# A helical minibinder against a ricin B lectin domain

A loop proline lies at the heart of this site on the ricin B lectin domain-containing protein of Amanita thiersii Skay4041, surrounded by short strand segments and charged loops. All structures and outcomes described here were computed rather than measured, and real binding may differ.

Target sequence: MPNSSIPTGEYLIRNVRQGNLAFVEDNNERTPLTANYSTSSFYERWNVISLGNGYYNILNVGSNTYANTGNRAKVGDGVEGVHGKPQQFDISETRVSGQYTIMTTDTRLYWTMLDNQIKTPITLSDVPTDPRSWWIFERRR

Starting minibinder: LRELMRLLQRLARDVNRGNYRAAIEDARRILRVLERIARRSGSSIIRAVVRMFRRALERIESGLVSQFSLQYLARLVQITLEMMRQ

Backbone model:
């Protein structure tokens, strides 16, 4: 299938396998991104900002922090909210229409949610073909 | 394994009761056990979870303590226990 890009907008970011949302609890520096159920909170809402060529910044509405893994992240490392320090992520459609990976551009590691428990960290995996690394971007604005 | 489970139960109890000082002490004991596990583990994922625990505890000790941040530490212990059983 052709690459269907995500337009700039405000979204919930839902894990395909687990059904939970990417969430950041507060606006403190380096607060970890975790899984949460939908609570209608602005901390589960993300400005997904197209930079062109399939690259994006991902900015939390509630915390005003960018999703960021740091440079040269390793498998199993977490994603954190940081102020004023955007990171480029590749958001690409999987073999399943409407389902996407979110990949670091420097280390080619994928956001993943390993189980369906609240507060489970969103971590990086090197396996792009696992639905635990696939996400649905649900438009909110 | 049993030691980590007992410490997790203590941490969870202290967090639920709002005893943050005690919860931090529980977390410090847990970190020492987790570091032993990480040194002996061949699993890069277990090592990563222990790094996340250490970082989160450092943030808590710097003053960023909350019910959520302490519950997050407990979640990381649960993940470690689940991985060790596999």
């Amino acid at each position: 299938m052709p690459n269907s890009s995500i337009p700039t907008g405000e979204y919930l970011i839902r894990n395909v396998r687990q059904g939970n949302l990417a969430f950041v609890e507060d606006n403190n520096e380096r607060t970890p991104l975790t899984a949460n159920y939908s609570t209608s909170s602005f901390y589960e809402r993300w400005n997904v900002i197209s930079l062109g060529n399939g690259y994006y910044n991902i900015l939390n509405v509630g915390s005003n922090t960018y999703a960021n893994t740091g440079n040269r992240a390793k498998v199993g490392d977490g994603v954190e909210g940081v102020h004023g320090k955007p990171q480029q992520f590749d958001i690409s459609e999987t073999r399943v229409s409407g389902q996407y990976t979110i990949m670091t551009t420097d280390t080619r590691l994928y956001w993943t949610m390993l189980d369906n428990q609240i507060k489970t960290p969103i971590t990086l995996s090197d396996v792009p073909t696992d639905p635990r690394s696939w996400w649905i971007f649900e438009r909110r604005r | 394994l049993r030691e980590l489970m007992r410490l997790l139960q203590r941490l969870a109890r202290d967090v639920n009761r709002g005893n943050y000082r005690a919860a931090i002490e529980d977390a410090r004991r847990i970190l020492r056990v987790l570091e032993r596990i990480a040194r002996r583990s061949g699993s890069s994922i277990i090592r990563a979870v222990v790094r996340m625990f250490r970082r989160a505890l450092e943030r808590i000790e710097s003053g960023l303590v909350s019910q959520f941040s302490l519950q997050y530490l407990a979640r990381l212990v649960q993940i470690t226990l689940e991985m060790m059983r596999q």

The 86-residue binder approached mainly through helices 3 and 4, with its M52, Y72, L76 and I79 gathered around the target's proline, P121. Each mutant was made from the working design, the best up to that point, and compared with it.

## Helix 3 and the target's G76 loop

A48Y was a far poorer predicted binder. The binder's alanine had rested against target G76, and the tyrosine reached V75 as well. Elsewhere, binder R51 gained a hydrogen bond to the V75 backbone, but R59 lost its bond to target T31 and F68 left target F23. The ring may have levered the binder out of position.

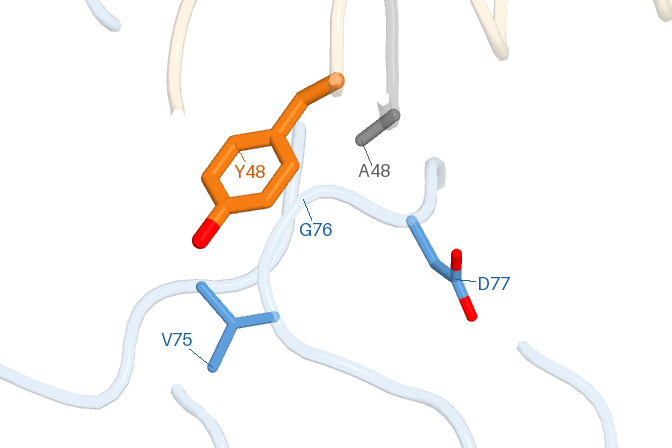
A48Y beside target V75, G76 and D77, with the old side chain in gray, the new one in orange and target residues in blue, as in all close-ups. Dashes in these pictures mark polar contacts in a single prediction; the text follows the consensus of the predictions, so the two can differ.

A48W also lowered predicted affinity sharply, and the complex could not be modelled with confidence. Because glycine has no side chain, target G76 lets a helix come close to its backbone, which probably left no room for tryptophan.

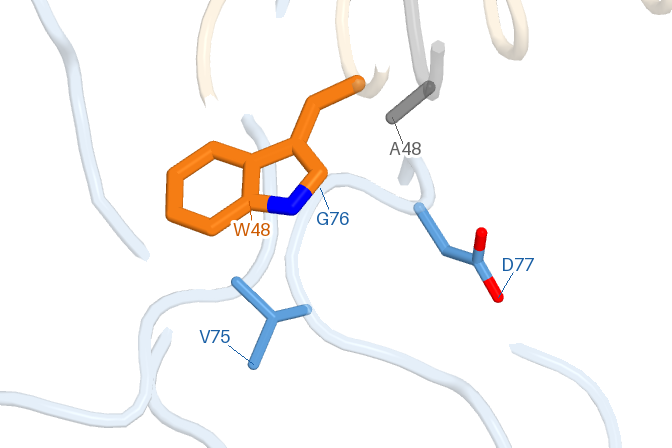
A48W beside target V75, G76 and D77.

M52Y ranked far lower. The methionine had lain against target P121 and T123, whereas the tyrosine mutant had no reliable placement. A rigid ring presumably could not fit where a flexible chain had.

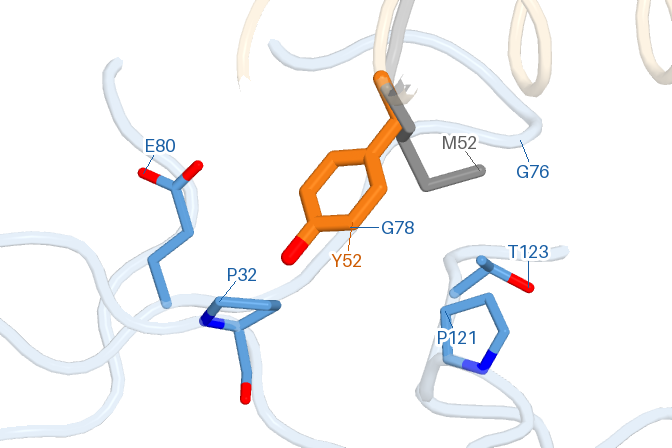
M52Y laid onto the earlier design's pose, near target P32, E80, P121 and T123.

With V49M, predicted affinity rose, and the mutant became the working design. Valine had made no steady target contact, while the longer methionine grazed G76 and T123. Binder R55 also settled against target E80, its salt-bridge partner. Methionine may have filled spare space at the edge of the nonpolar centre.

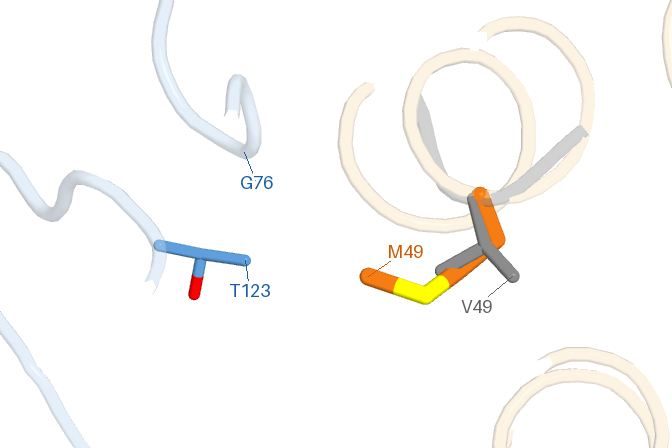
V49M near target G76 and T123.

## Helix 4 and the charged rim

R75Y was a much poorer predicted binder. The binder's arginine had formed a salt bridge with target D115, a hydrogen bond with T120, and side-chain contacts with Q117 and K119. Tyrosine offers neither the charge nor the flexibility, which may explain why no dependable complex emerged.

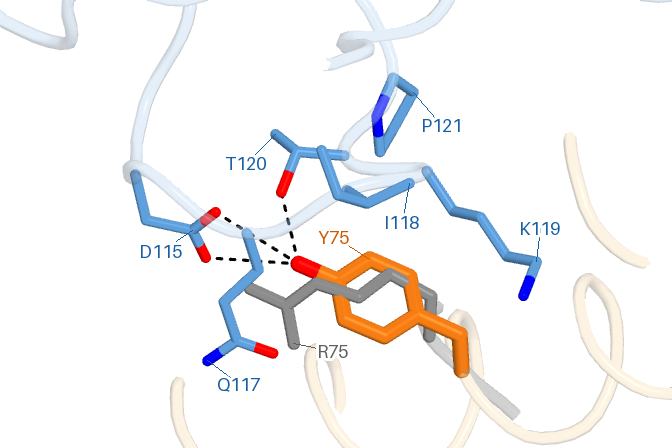
R75Y beside target D115, Q117, K119 and T120.

Predicted affinity fell steeply with F68V. The phenylalanine had spanned target F23, E25 and K119, but valine reached only E25. Binder Q71 also lost its hydrogen bond to K119, although R59 gained contact with target R30. A broad ring seemed necessary to cover this patch.

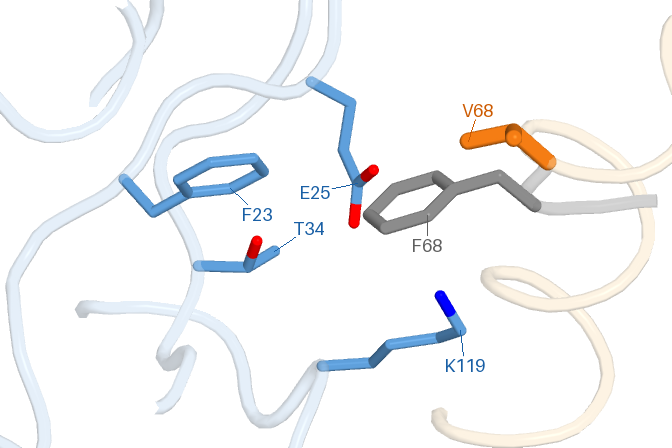
F68V among target F23, E25, T34 and K119.

R59F ranked far below the working design. Arginine had hydrogen-bonded to target T31 and the backbone of E29. Phenylalanine can make neither bond, a plausible reason that the mutant's position on the target became uncertain.

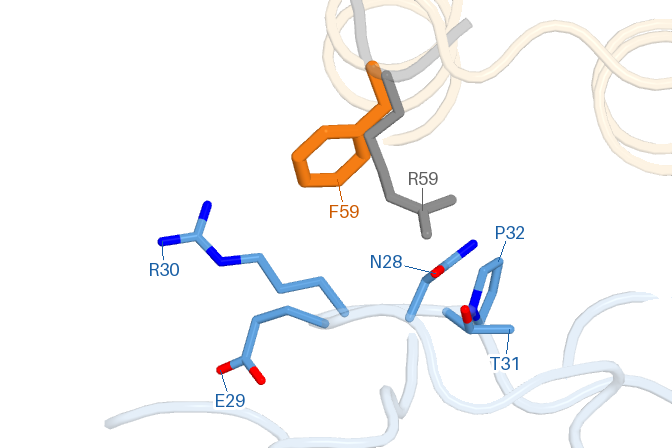
R59F beside the target loop from N28 to P32.

R51I was a poorer predicted binder. The salt bridge to target D77 disappeared, isoleucine found no lasting contact, and binder R55 no longer lay against E80. A short nonpolar side chain apparently had little to offer this acidic edge.

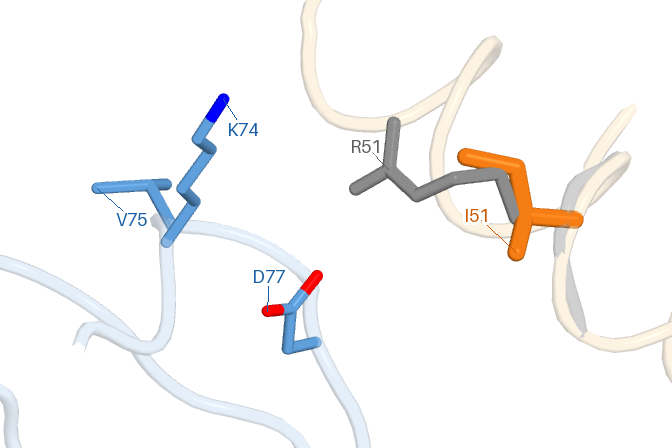
R51I near target K74, V75 and D77.

## The surface around P121 and its flanks

L76N+M83E lowered predicted affinity. Leucine had sat against target P121, which asparagine only brushed, and glutamate gave up methionine's faint contact with target L114. Binder M49 gained contact with P121 and F68 with T34, while R55 loosened against E80. Both mutations made nonpolar positions polar, but their effects could not be separated.

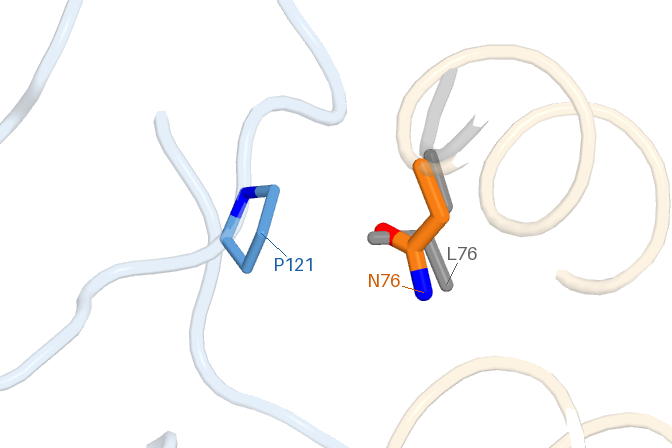
L76N beside target P121.

M52L+R55K was a better predicted binder and became the working design, retaining V49M. Leucine stayed on target P121 but no longer reached T123. Lysine kept the salt bridge to E80 without lying against that residue as arginine had. The contacts did not explain the gain, and neither mutation could be credited alone.

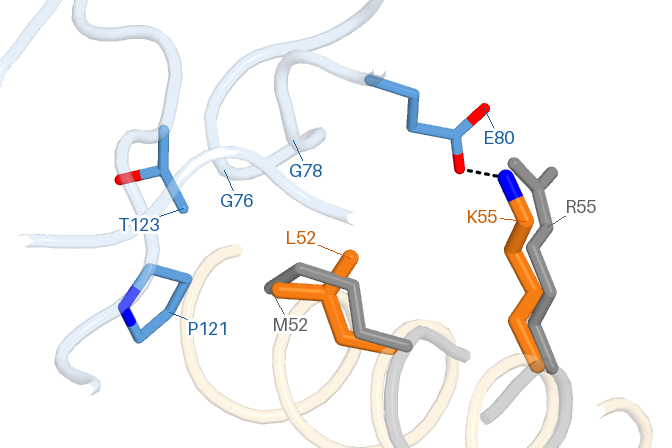
M52L+R55K near target E80, P121 and T123.

L52I+L64F ranked much lower. Isoleucine lost the leucine's contact with target P121 and only skimmed G76, G78 and T123, while phenylalanine at 64 kept the existing contact with target N28. Branching near the backbone may have kept isoleucine off the proline, although the added ring could also have been responsible.

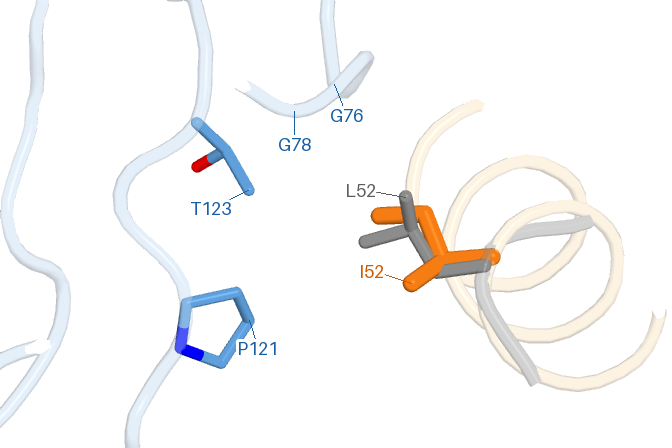
L52I among target G76, G78, P121 and T123.

R75S+I79N caused a large fall in predicted affinity, leaving the binder without a credible position. Serine removed the charge that had paired with target D115, and asparagine replaced an isoleucine resting on T120 and P121. Either loss could have mattered, though the result agreed with R75Y in suggesting a need for the arginine.

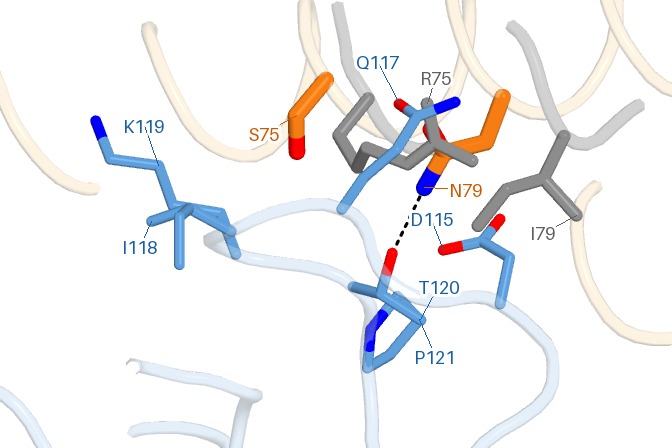
R75S+I79N beside target D115, Q117, K119, T120 and P121.

A48V+I79L was a poorer predicted binder. Valine touched target G76 as alanine had, while leucine kept P121 but lost T120. Crowding at 48 would fit the earlier aromatic mutants, but this pair alone could not establish the cause.

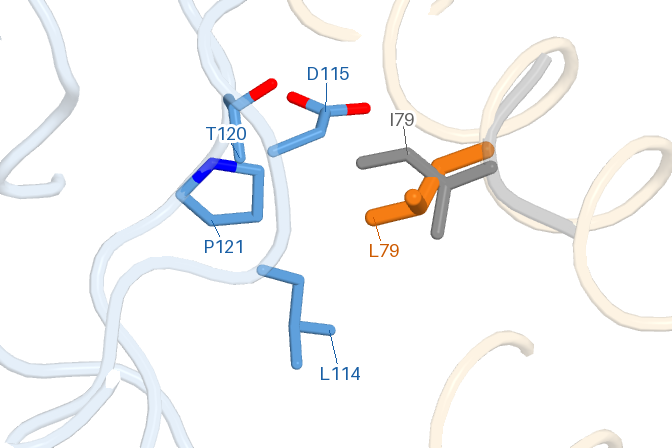
I79L near target L114, D115, T120 and P121.

L52M+F68Y left predicted affinity about the same, and the working design was kept. Methionine regained target T123 alongside P121. Tyrosine preserved the ring's contacts with F23, E25 and K119 and added a hydrogen bond to T34. The extra contacts brought no net benefit, although opposing effects of the two mutations could have cancelled.

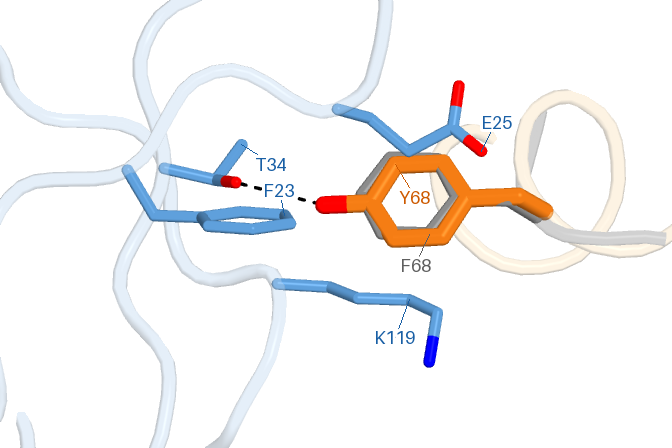
F68Y among target F23, E25, T34 and K119.

## The target loops at T31, T120 and G76

R59E ranked far lower and gave no trustworthy model of the complex. In the working design, the arginine hydrogen-bonded to target T31. Glutamate cannot normally donate such a bond, and its negative charge may have been unwelcome near target E29.

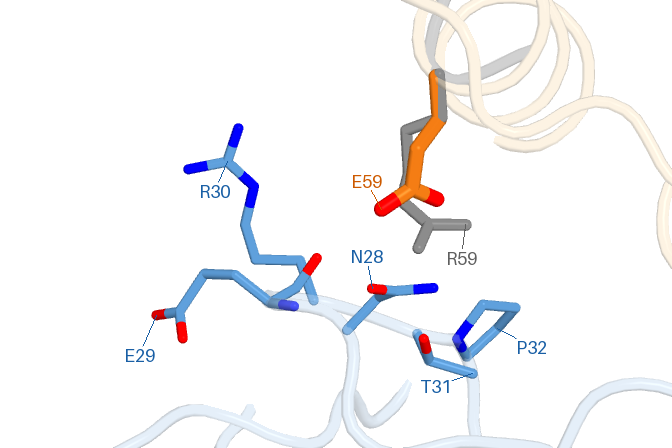
R59E laid onto the earlier design's pose, near target E29, R30 and T31.

R59Y was likewise a far poorer predicted binder, with no well-defined placement. Tyrosine can donate a hydrogen bond, yet it did not substitute for arginine at target T31. Together, the replacements at 59 suggested that this loop suited a long, flexible, positively charged donor.

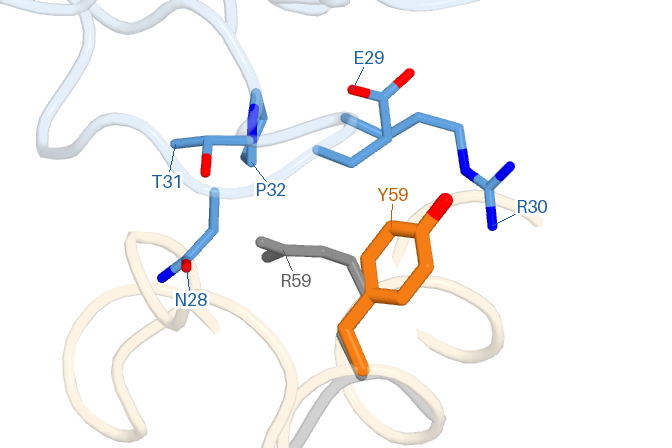
R59Y laid onto the earlier design's pose, near target E29, R30 and T31.

I79L alone ranked about level with the working design and was not adopted. Leucine again held target P121 and let go of T120, so that contact appeared dispensable. This pointed to A48V as the likely cause of the fall seen with A48V+I79L.

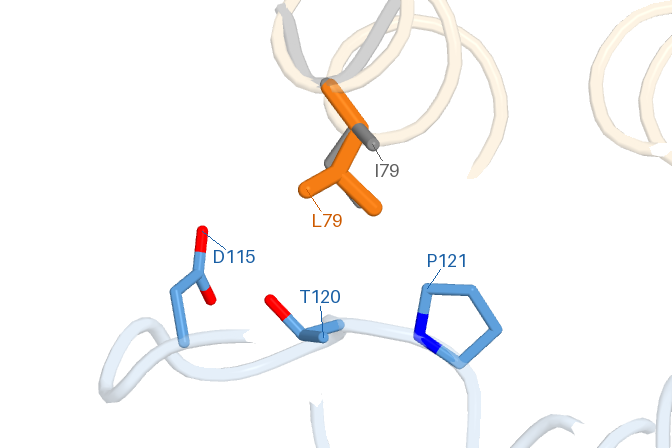
I79L near target D115, T120 and P121.

A48G raised predicted affinity and was carried forward. Glycine touched target G76 more lightly than alanine had, but binder S44 now met target V75, and M49 lay against P121. Glycine usually costs a helix some stability, yet here removing the methyl group may have let helix 3 sit closer, consistent with the lower ranking of every mutant enlarged at 48.

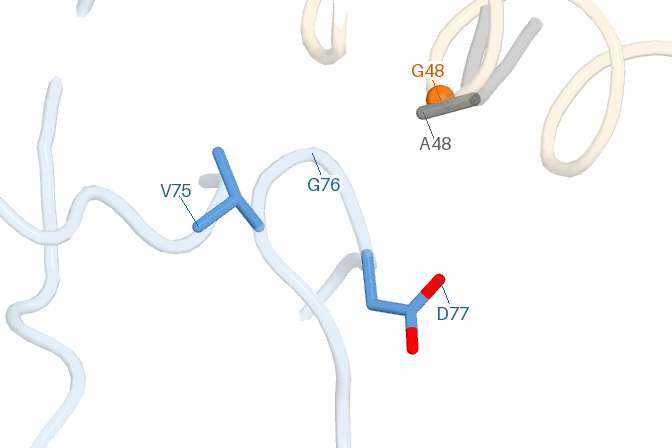
A48G beside target V75, G76 and D77.

## The resulting complex

The best design overall combined A48G+V49M+M52L+R55K. It was a far better predicted binder than the starting design, and its interface was modelled with confidence.

Final sequence: LRELMRLLQRLARDVNRGNYRAAIEDARRILRVLERIARRSGSSIIRGMVRLFRKALERIESGLVSQFSLQYLARLVQITLEMMRQ

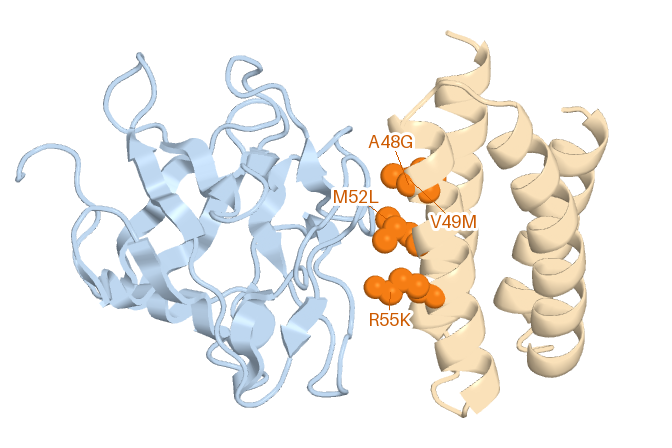
The whole final complex, with the target in pale blue, the binder in pale orange and side chains that differ from the start as orange spheres.

## What the target asks of a binder

The predictions favored a nonpolar cover over target P121, supplied by binder M49, L52, Y72, L76 and I79. Leucine or methionine suited 52, and isoleucine or leucine suited 79, while Y72 was never varied. They also favored minimal bulk at binder position 48, opposite target G76, and an aromatic ring at 68 across target F23, E25 and K119.

Around this centre, the predictions favored long, positively charged binder side chains: R51 for target D77, lysine or arginine at 55 for E80, R59 for T31 and the E29 backbone, and R75 for D115 and T120. Replacing the arginine at 59 or 75 was especially costly.

Predicted affinity fell with anything larger than alanine at 48, tyrosine at 52, valine at 68 or isoleucine at 51. Isoleucine at 52 and polar residues at 76 or 79 also appeared worth avoiding, though they were tested only alongside other mutations.